# Reading a nanobody interface on an archaeal EVE domain protein

The target, an EVE domain-containing protein from unclassified Candidatus Bathyarchaeota: MKEGEFSPMGYILRISRDEWVKQVFDLKKYYVGVRRRWEPGLTIFFARKAEKGDSFLGFGLIENVQGLEELSEEERSECEKWGWKHALNFKNVLKFEPPLPIKETLIKEVGLRGSRLHGYRLTSEQVRSILSKAEKMCNFV

The starting design, a 113-residue nanobody: EVQLVESGGGVVQPGGSLRLSCVASRITDSIRFMAWYRQTPGNQRDWLATIFGNIMEAYADSVKGRFTVSRDNAKNTVYLQMNSLRPEDTALYYCRDGFTPYWGQGTLVTVSS

Backbone model:
């Protein structure tokens, strides 16, 4: 159990627009263009620049993944416009209130910022760091 | 360092029930974020369910409504209650600590008439 021994526990995905924040937290859906082995059970941490710097807004657990052929005509058209390839559907999405600054977590040690964190593959320790800090510093709503 | 031990597997007829247990080797917050998977020969492990504290439970479509995940902090144990079992549920079942991605030996569930 070596190469690929540690299946990624999750990923960071960025949200760049207000309407997409609502899409994630209200509709529990994220359209993604970056190529990864998207599969049920993965934890997704949503990141965006916030008042106190680049921050995690919350997280969701992938319940299922739809390819373009499984989407409505309107969804496919929107995905083509933005270069998205899959829809990630979440059972629940939990918000951190307030958002958790990324610098409070082990992710600061990666040395990546902004768009370079989009699609970043998380180790189990990084997931633990984010969740542990969120539990200490945030309410889960 | 923390070992997760699955148990409760066995042979059951279609329509039957089993409760699997996942016990951490020492008292930790590990059982707060736990997931269940299963694997048939020649295939990758399939995610089934995840529990995070008393905040979130999530289920794969294939088991939704039939399987329930739960936790007993006093016993440092997470359970998978499996109802209405079908032959396709026959597999080796694993629990996984959401904080460490190590796999245990698993517990075998066989659903056959």
């Amino acid at each position: 159990m070596k190469e690929g021994e540690f299946s990624p526990m999750g990923y960071i995905l960025r949200i760049s627009r207000d309407e997409w924040v609502k899409q994630v937290f209200d509709l529990k859906k994220y359209y993604v263009g970056v190529r990864r082995r998207w599969e049920p059970g993965l934890t997704i941490f949503f990141a965006r620049k916030a008042e106190k710097g680049d921050s995690f807004l919350g997280f969701g657990l992938i319940e299922n993944v739809q390819g373009l052929e499984e989407l409505s005509e309107e969804e496919r058209s929107e995905c083509e416009k933005w270069g998205w390839k899959h829809a990630l559907n979440f059972k629940n999405v939990l918000k951190f209130e307030p958002p958790l600054p990324i610098k409070e977590t082990l992710i600061k040690e990666v040395g990546l910022r902004g768009s370079r964190l989009h699609g970043y593959r998380l180790t189990s320790e990084q997931v633990r760091s984010i969740l542990s800090k969120a539990e200490k510093m945030c309410n889960f709503v | 360092e923390v070992q997760l031990v699955e148990s409760g597997g066995g042979v059951v007829q279609p329509g039957g029930s089993l409760r699997l247990s996942c016990v951490a080797s020492r008292i930790t917050d590990s059982i707060r974020f736990m997931a269940w998977y299963r694997q048939t020969p020649g295939n990758q492990r399939d995610w089934l369910a995840t529990i995070f504290g008393n905040i979130m439970e999530a289920y794969a479509d294939s088991v939704k409504g039939r399987f329930t995940v739960s936790r007993d902090n006093a016993k440092n144990t997470v359970y998978l209650q499996m109802n209405s079992l079908r032959p396709e549920d026959t597999a080796l079942y694993y629990c996984r600590d959401g904080f460490t991605p190590y796999w245990g030996q698993g517990t075998l569930v066989t659903v056959s008439s």

The site spans a target helix carrying Arg128, Leu131 and Glu135, a strand surface that includes Met9, Phe59, Leu61, Leu94 and Phe140, and nearby loops. Residues are numbered sequentially along each chain, without an antibody numbering scheme.

All structures are computed, and every statement about binding is a prediction drawn from a modelled interface, not a measurement. Each variant mutates the working design, the best nanobody so far, and is compared with it.

## 1. Position 33 in CDR1

Q: What follows from mutating Phe33 to Thr?

A: The modelled interface deteriorates. The nanobody's Phe33 rests against Leu131 on the target helix, whereas the threonine variant has no reliable pose. A short, polar side chain probably cannot replace that hydrophobic contact.

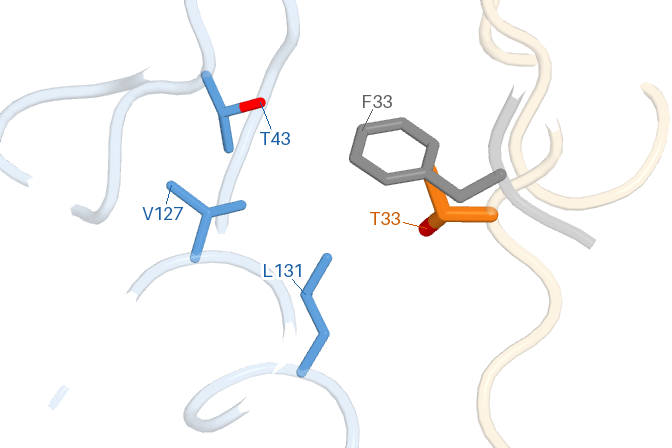
Phe33 to Thr near target Thr43, Val127 and Leu131, with the old side chain gray, the new one orange and target residues blue. In every panel, a dashed line is a polar contact in that particular model; some don't hold up in repeat predictions, and the text doesn't count them.

## 2. Position 52 in CDR2

Q: How does Phe52 to Thr fare?

A: The modelled interface deteriorates sharply. Phe52 spans the target's strands and helix, touching Phe59, Leu131, Glu135 and Phe140. With threonine, the nanobody cannot be placed with confidence, suggesting that this largely hydrophobic patch needs a big nonpolar partner.

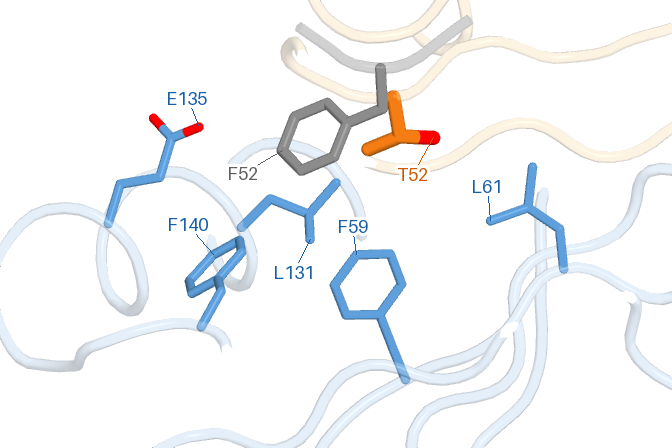
Phe52 to Thr beside target Phe59, Leu131, Glu135 and Phe140.

## 3. Position 55 in CDR2

Q: What happens on changing Ile55 to Leu?

A: The modelled interface improves, and Leu55 enters the working design. Both isomers lie against target Leu94 and Phe140, so the contacts alone do not explain the gain. Leucine branches farther from the backbone and may fit more comfortably.

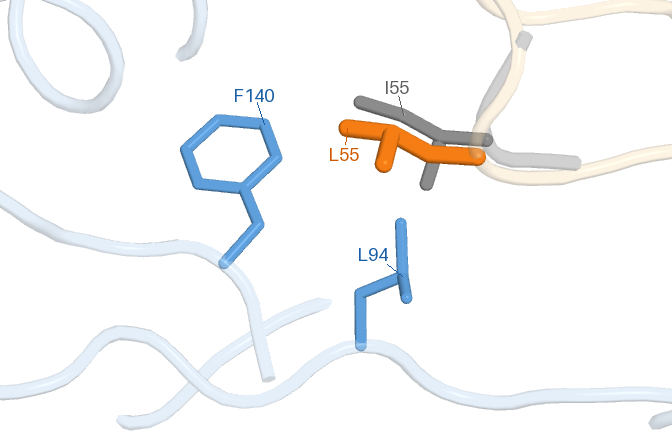
Ile55 to Leu beside target Leu94 and Phe140.

## 4. Position 32 in CDR1

Q: What is the effect of Arg32 to Leu?

A: The modelled interface improves greatly, and Leu32 is carried forward. Arg32 forms a salt bridge with target Glu135, while leucine makes no lasting target contact. However, the nanobody's Ser30 now hydrogen-bonds to Glu135, and its framework Trp47 reaches target Glu63. The benefit seems indirect, perhaps from CDR1 settling differently.

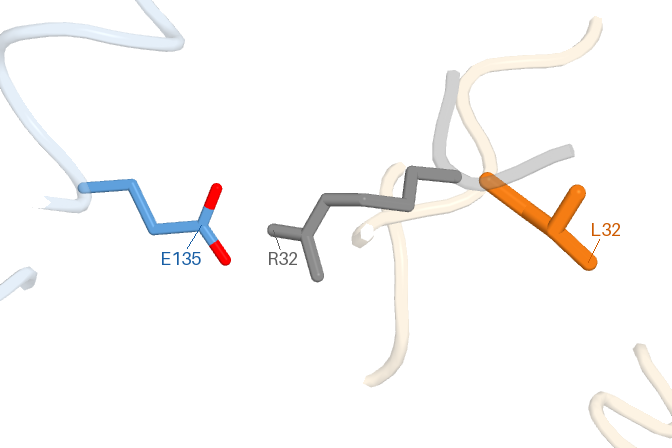
Arg32 to Leu near target Glu135.

## 5. Position 56 in CDR2

Q: How does the design respond to Met56 to Tyr?

A: The modelled interface deteriorates severely. Met56 nestles among target Phe59, Leu61, Asn92, Val93 and Leu94, and tyrosine leaves no dependable pose. Flexible methionine can probably follow contours that a broad, rigid ring cannot.

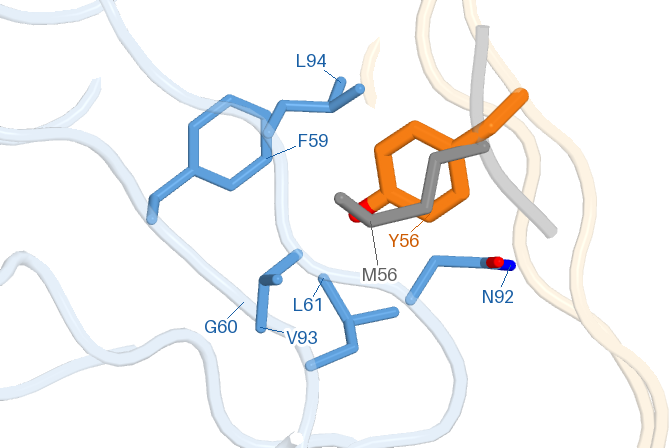
Met56 to Tyr among target Phe59, Leu61, Asn92, Val93 and Leu94.

## 6. Position 52 in CDR2

Q: What comes of Phe52 to Tyr?

A: The modelled interface deteriorates. The ring keeps target Phe59, Leu131 and Phe140 but loses Leu94, which Phe52 touches in the working design. Also gone are nanobody Asp29's salt bridge to target Arg128, the Ser30 hydrogen bond and Trp47's contact with Glu63. The added hydroxyl may suit this nonpolar patch poorly.

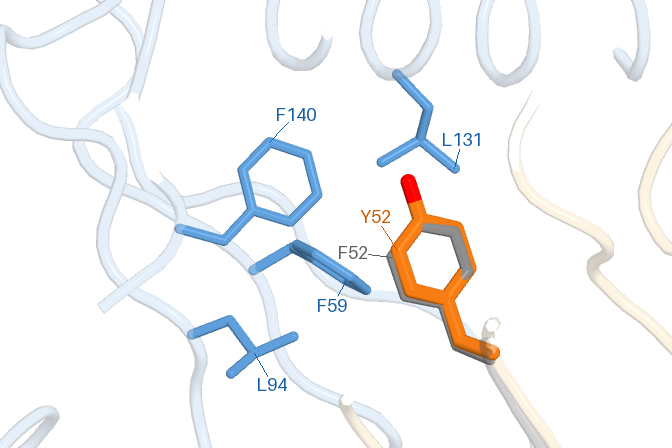
Phe52 to Tyr beside target Phe59, Leu94, Leu131 and Phe140.

## 7. Position 98 in CDR3

Q: What does Gly98 to Gln do?

A: The modelled interface deteriorates. Glycine only grazes target Met9 and Val127, whereas glutamine hydrogen-bonds to target Thr43 and the Gly41 backbone. Nanobody Ile31 also gains a backbone hydrogen bond to Glu135, and Phe33 reaches target Phe59. Yet the Asp29 salt bridge, the Ser30 hydrogen bond and Trp47's contact with Glu63 all disappear, apparently outweighing those gains.

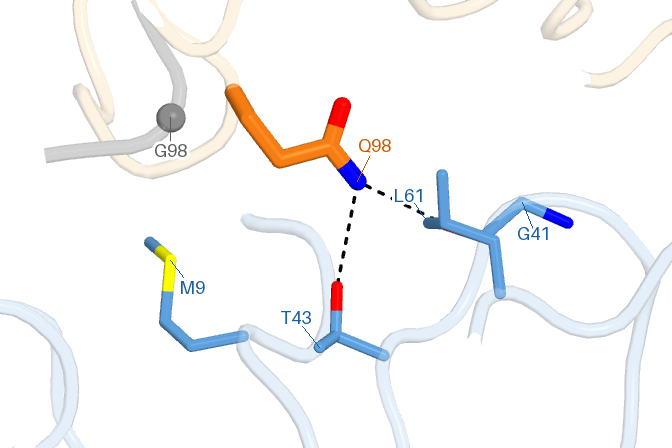
Gly98 to Gln near target Met9, Gly41, Thr43 and Leu61.

## 8. Position 57 in CDR2

Q: What results from Glu57 to Pro?

A: The modelled interface deteriorates badly. Glu57 only brushes target Lys91 and Asn92, yet the proline variant has no trustworthy pose. Proline restricts the backbone and lacks an amide hydrogen, so it may distort the segment that presents the nanobody's Leu55 and Met56.

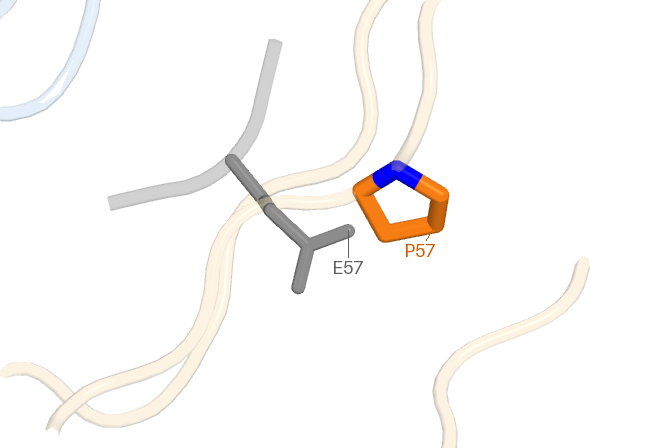
Glu57 to Pro, with no target residue close enough to be drawn.

## 9. Position 98 in CDR3

Q: What happens with Gly98 to Ala?

A: The modelled interface deteriorates sharply. Glycine's light touch on target Met9 and Val127 gives way to an uncertain pose. Simple crowding is an incomplete explanation, since the larger glutamine does less harm. CDR3 may need a backbone shape that glycine adopts most easily.

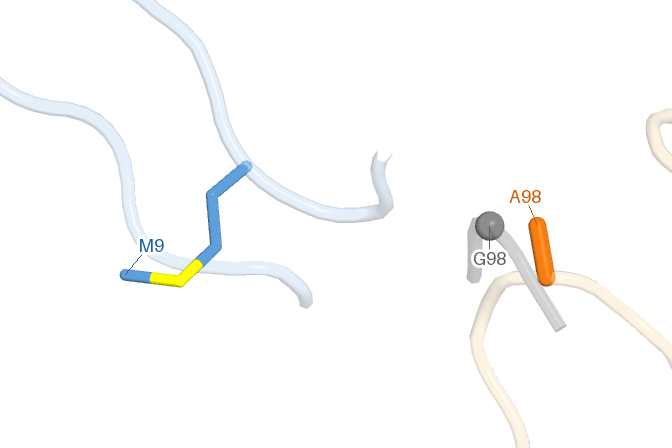
Gly98 to Ala near target Met9.

## 10. Position 101 in CDR3

Q: How does Pro101 to Asp turn out?

A: The modelled interface improves, so Asp101 joins the working design. Proline scarcely meets target Glu3 and Ser124, whereas aspartate sits against target Met9. Over in CDR1, Thr28 gains a hydrogen bond to target Arg128. The aspartate shows no salt bridge to the target, so its fit may matter more than its charge.

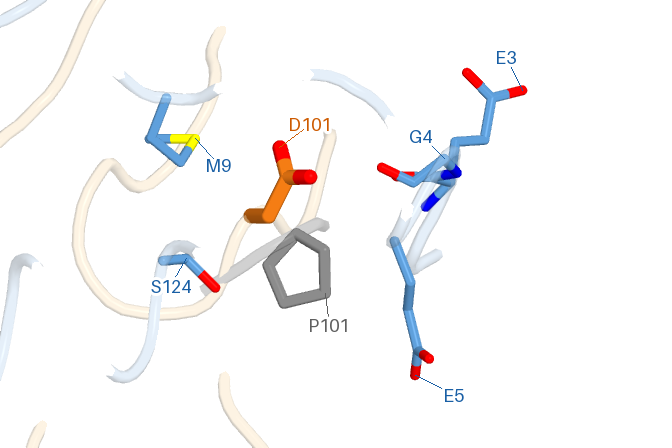
Pro101 to Asp near target Glu3, Met9 and Ser124.

## 11. Position 55 in CDR2

Q: What is the result of Leu55 to Phe?

A: The modelled interface is essentially unchanged, and Leu55 stays. The ring meets the same target residues, Leu94 and Phe140, while nanobody Arg96 loses contact with target Met9. The extra bulk seems tolerated but unrewarded.

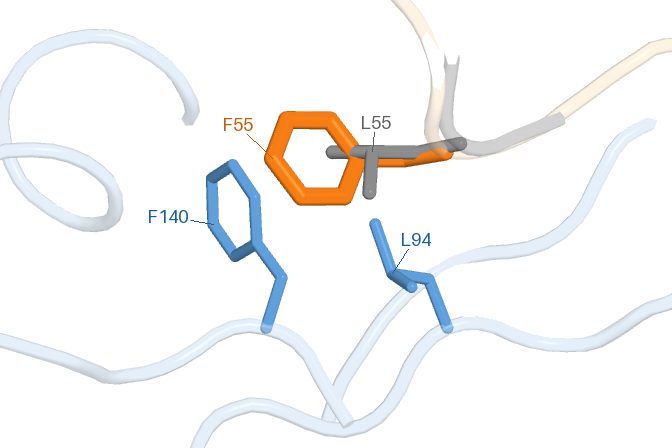
Leu55 to Phe beside target Leu94 and Phe140.

## 12. Position 102 in CDR3

Q: What follows from Tyr102 to Ala?

A: The modelled interface holds about level, and Tyr102 is retained. Tyrosine only skims target Met1, and alanine has no persistent target contact, so the ring appears to contribute little.

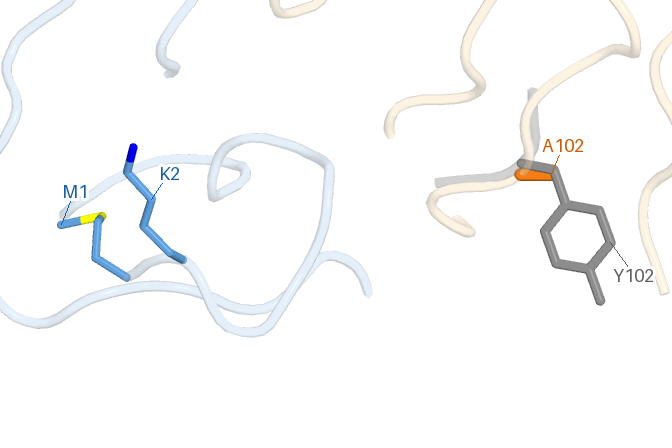
Tyr102 to Ala near target Met1 and Lys2.

## 13. Position 99 in CDR3

Q: How does Phe99 to Pro fare?

A: The modelled interface deteriorates steeply. Phe99 leans on Arg128 and Leu131 of the target helix, while proline keeps only Arg128. Losing the reach to Leu131 is a likely cause, and a stiffer loop may add to the cost.

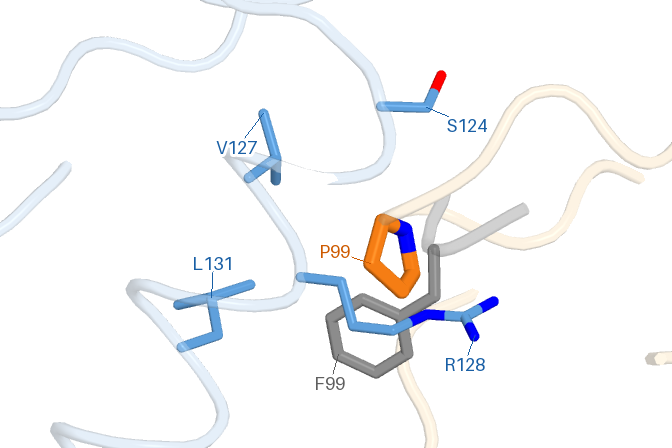
Phe99 to Pro beside target Ser124, Val127, Arg128 and Leu131.

## 14. Position 102 in CDR3

Q: What does Tyr102 to Ile do?

A: The modelled interface stays much the same, and the working design keeps tyrosine. Its faint contact with target Met1 goes, and isoleucine forms no stable replacement. As with alanine, this suggests a peripheral position.

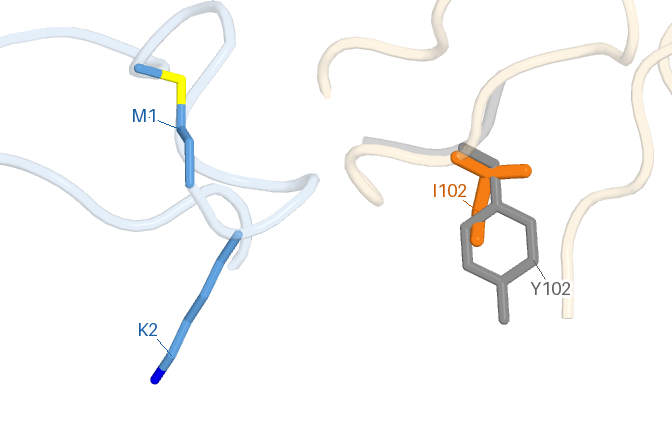
Tyr102 to Ile near target Met1 and Lys2.

## 15. Position 101 in CDR3

Q: What comes of Asp101 to Glu?

A: The modelled interface deteriorates. The charge is the same, but the longer side chain lies against target Ser124 instead of Met9. Proline also has little hold on Met9, which supports the idea that aspartate's placement is what helps.

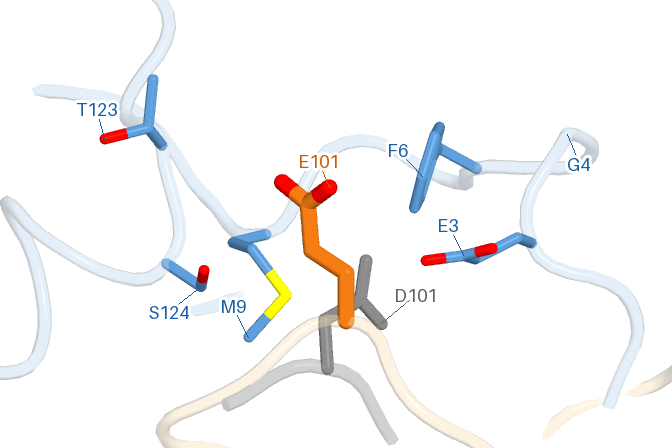
Asp101 to Glu near target Glu3, Phe6, Met9 and Ser124.

## 16. Position 99 in CDR3

Q: What is the effect of Phe99 to Ser?

A: The modelled interface deteriorates heavily. Serine loses target Leu131 and hardly reaches Arg128, and the nanobody shifts. Its Phe33 now meets target Met9, and Trp47 and Phe52 meet target Leu61. However, Thr28 and Asp29 release Arg128, and Phe52 leaves Leu94. Together with the proline result, this suggests that the ring anchors the nanobody on the helix.

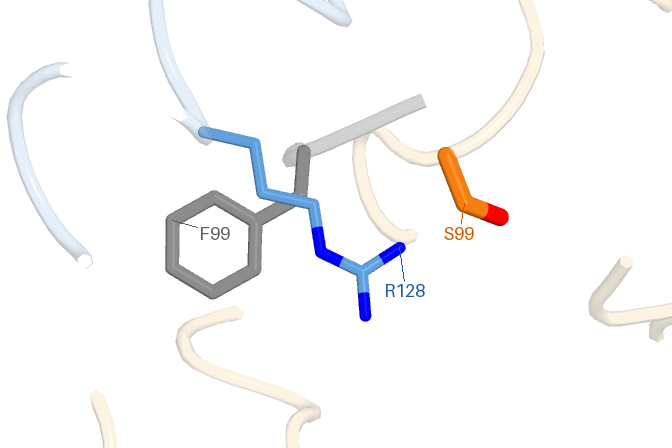
Phe99 to Ser near target Arg128, with the old nanobody laid onto the variant's pose.

## The resulting design

The best design overall carries Arg32 to Leu, Ile55 to Leu and Pro101 to Asp. Its modelled interface improves greatly on the start and is predicted with confidence.

Its sequence: EVQLVESGGGVVQPGGSLRLSCVASRITDSILFMAWYRQTPGNQRDWLATIFGNLMEAYADSVKGRFTVSRDNAKNTVYLQMNSLRPEDTALYYCRDGFTDYWGQGTLVTVSS

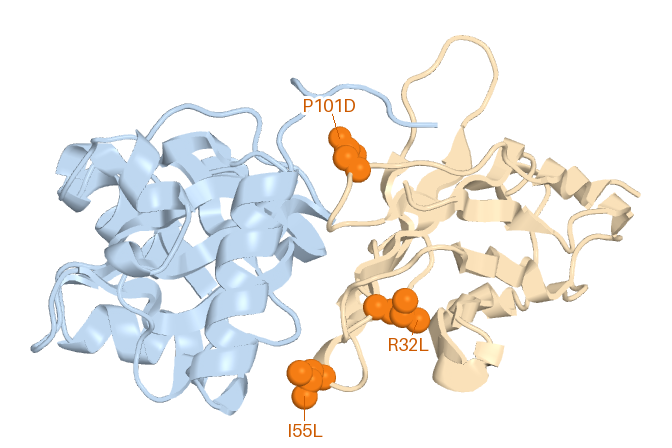
The whole final complex, with the target pale blue, the nanobody pale orange and the side chains that differ from the start as orange spheres.

## What this target wants

The predictions favor a hydrophobic centre. Nanobody Phe33, Phe52 and Phe99 all meet target Leu131, and Phe52 also covers Phe59, Leu94 and Phe140. Flexible Met56 suits the surface around target Leu61, while leucine or phenylalanine at position 55 serves Leu94 and Phe140.

Around that centre, the favored design pairs nanobody Thr28 and Asp29 with target Arg128, and Ser30 with Glu135. Its framework adds Trp47 against target Pro40, Gly41 and Glu63, plus salt bridges from Arg45 to Glu3 and Lys64 to Glu63, though no variant mutates these polar or framework residues. The models prefer leucine to arginine at 32, glycine at 98, and aspartate at 101 against target Met9. Position 102 appears tolerant.

The predictions disfavor small replacements for the three phenylalanines, tyrosine at 52 or 56, proline at 57, alanine or glutamine at 98, and glutamate at 101. A salt bridge or hydrogen bond is no guarantee of better predicted binding, because its value depends on what happens to the rest of the interface.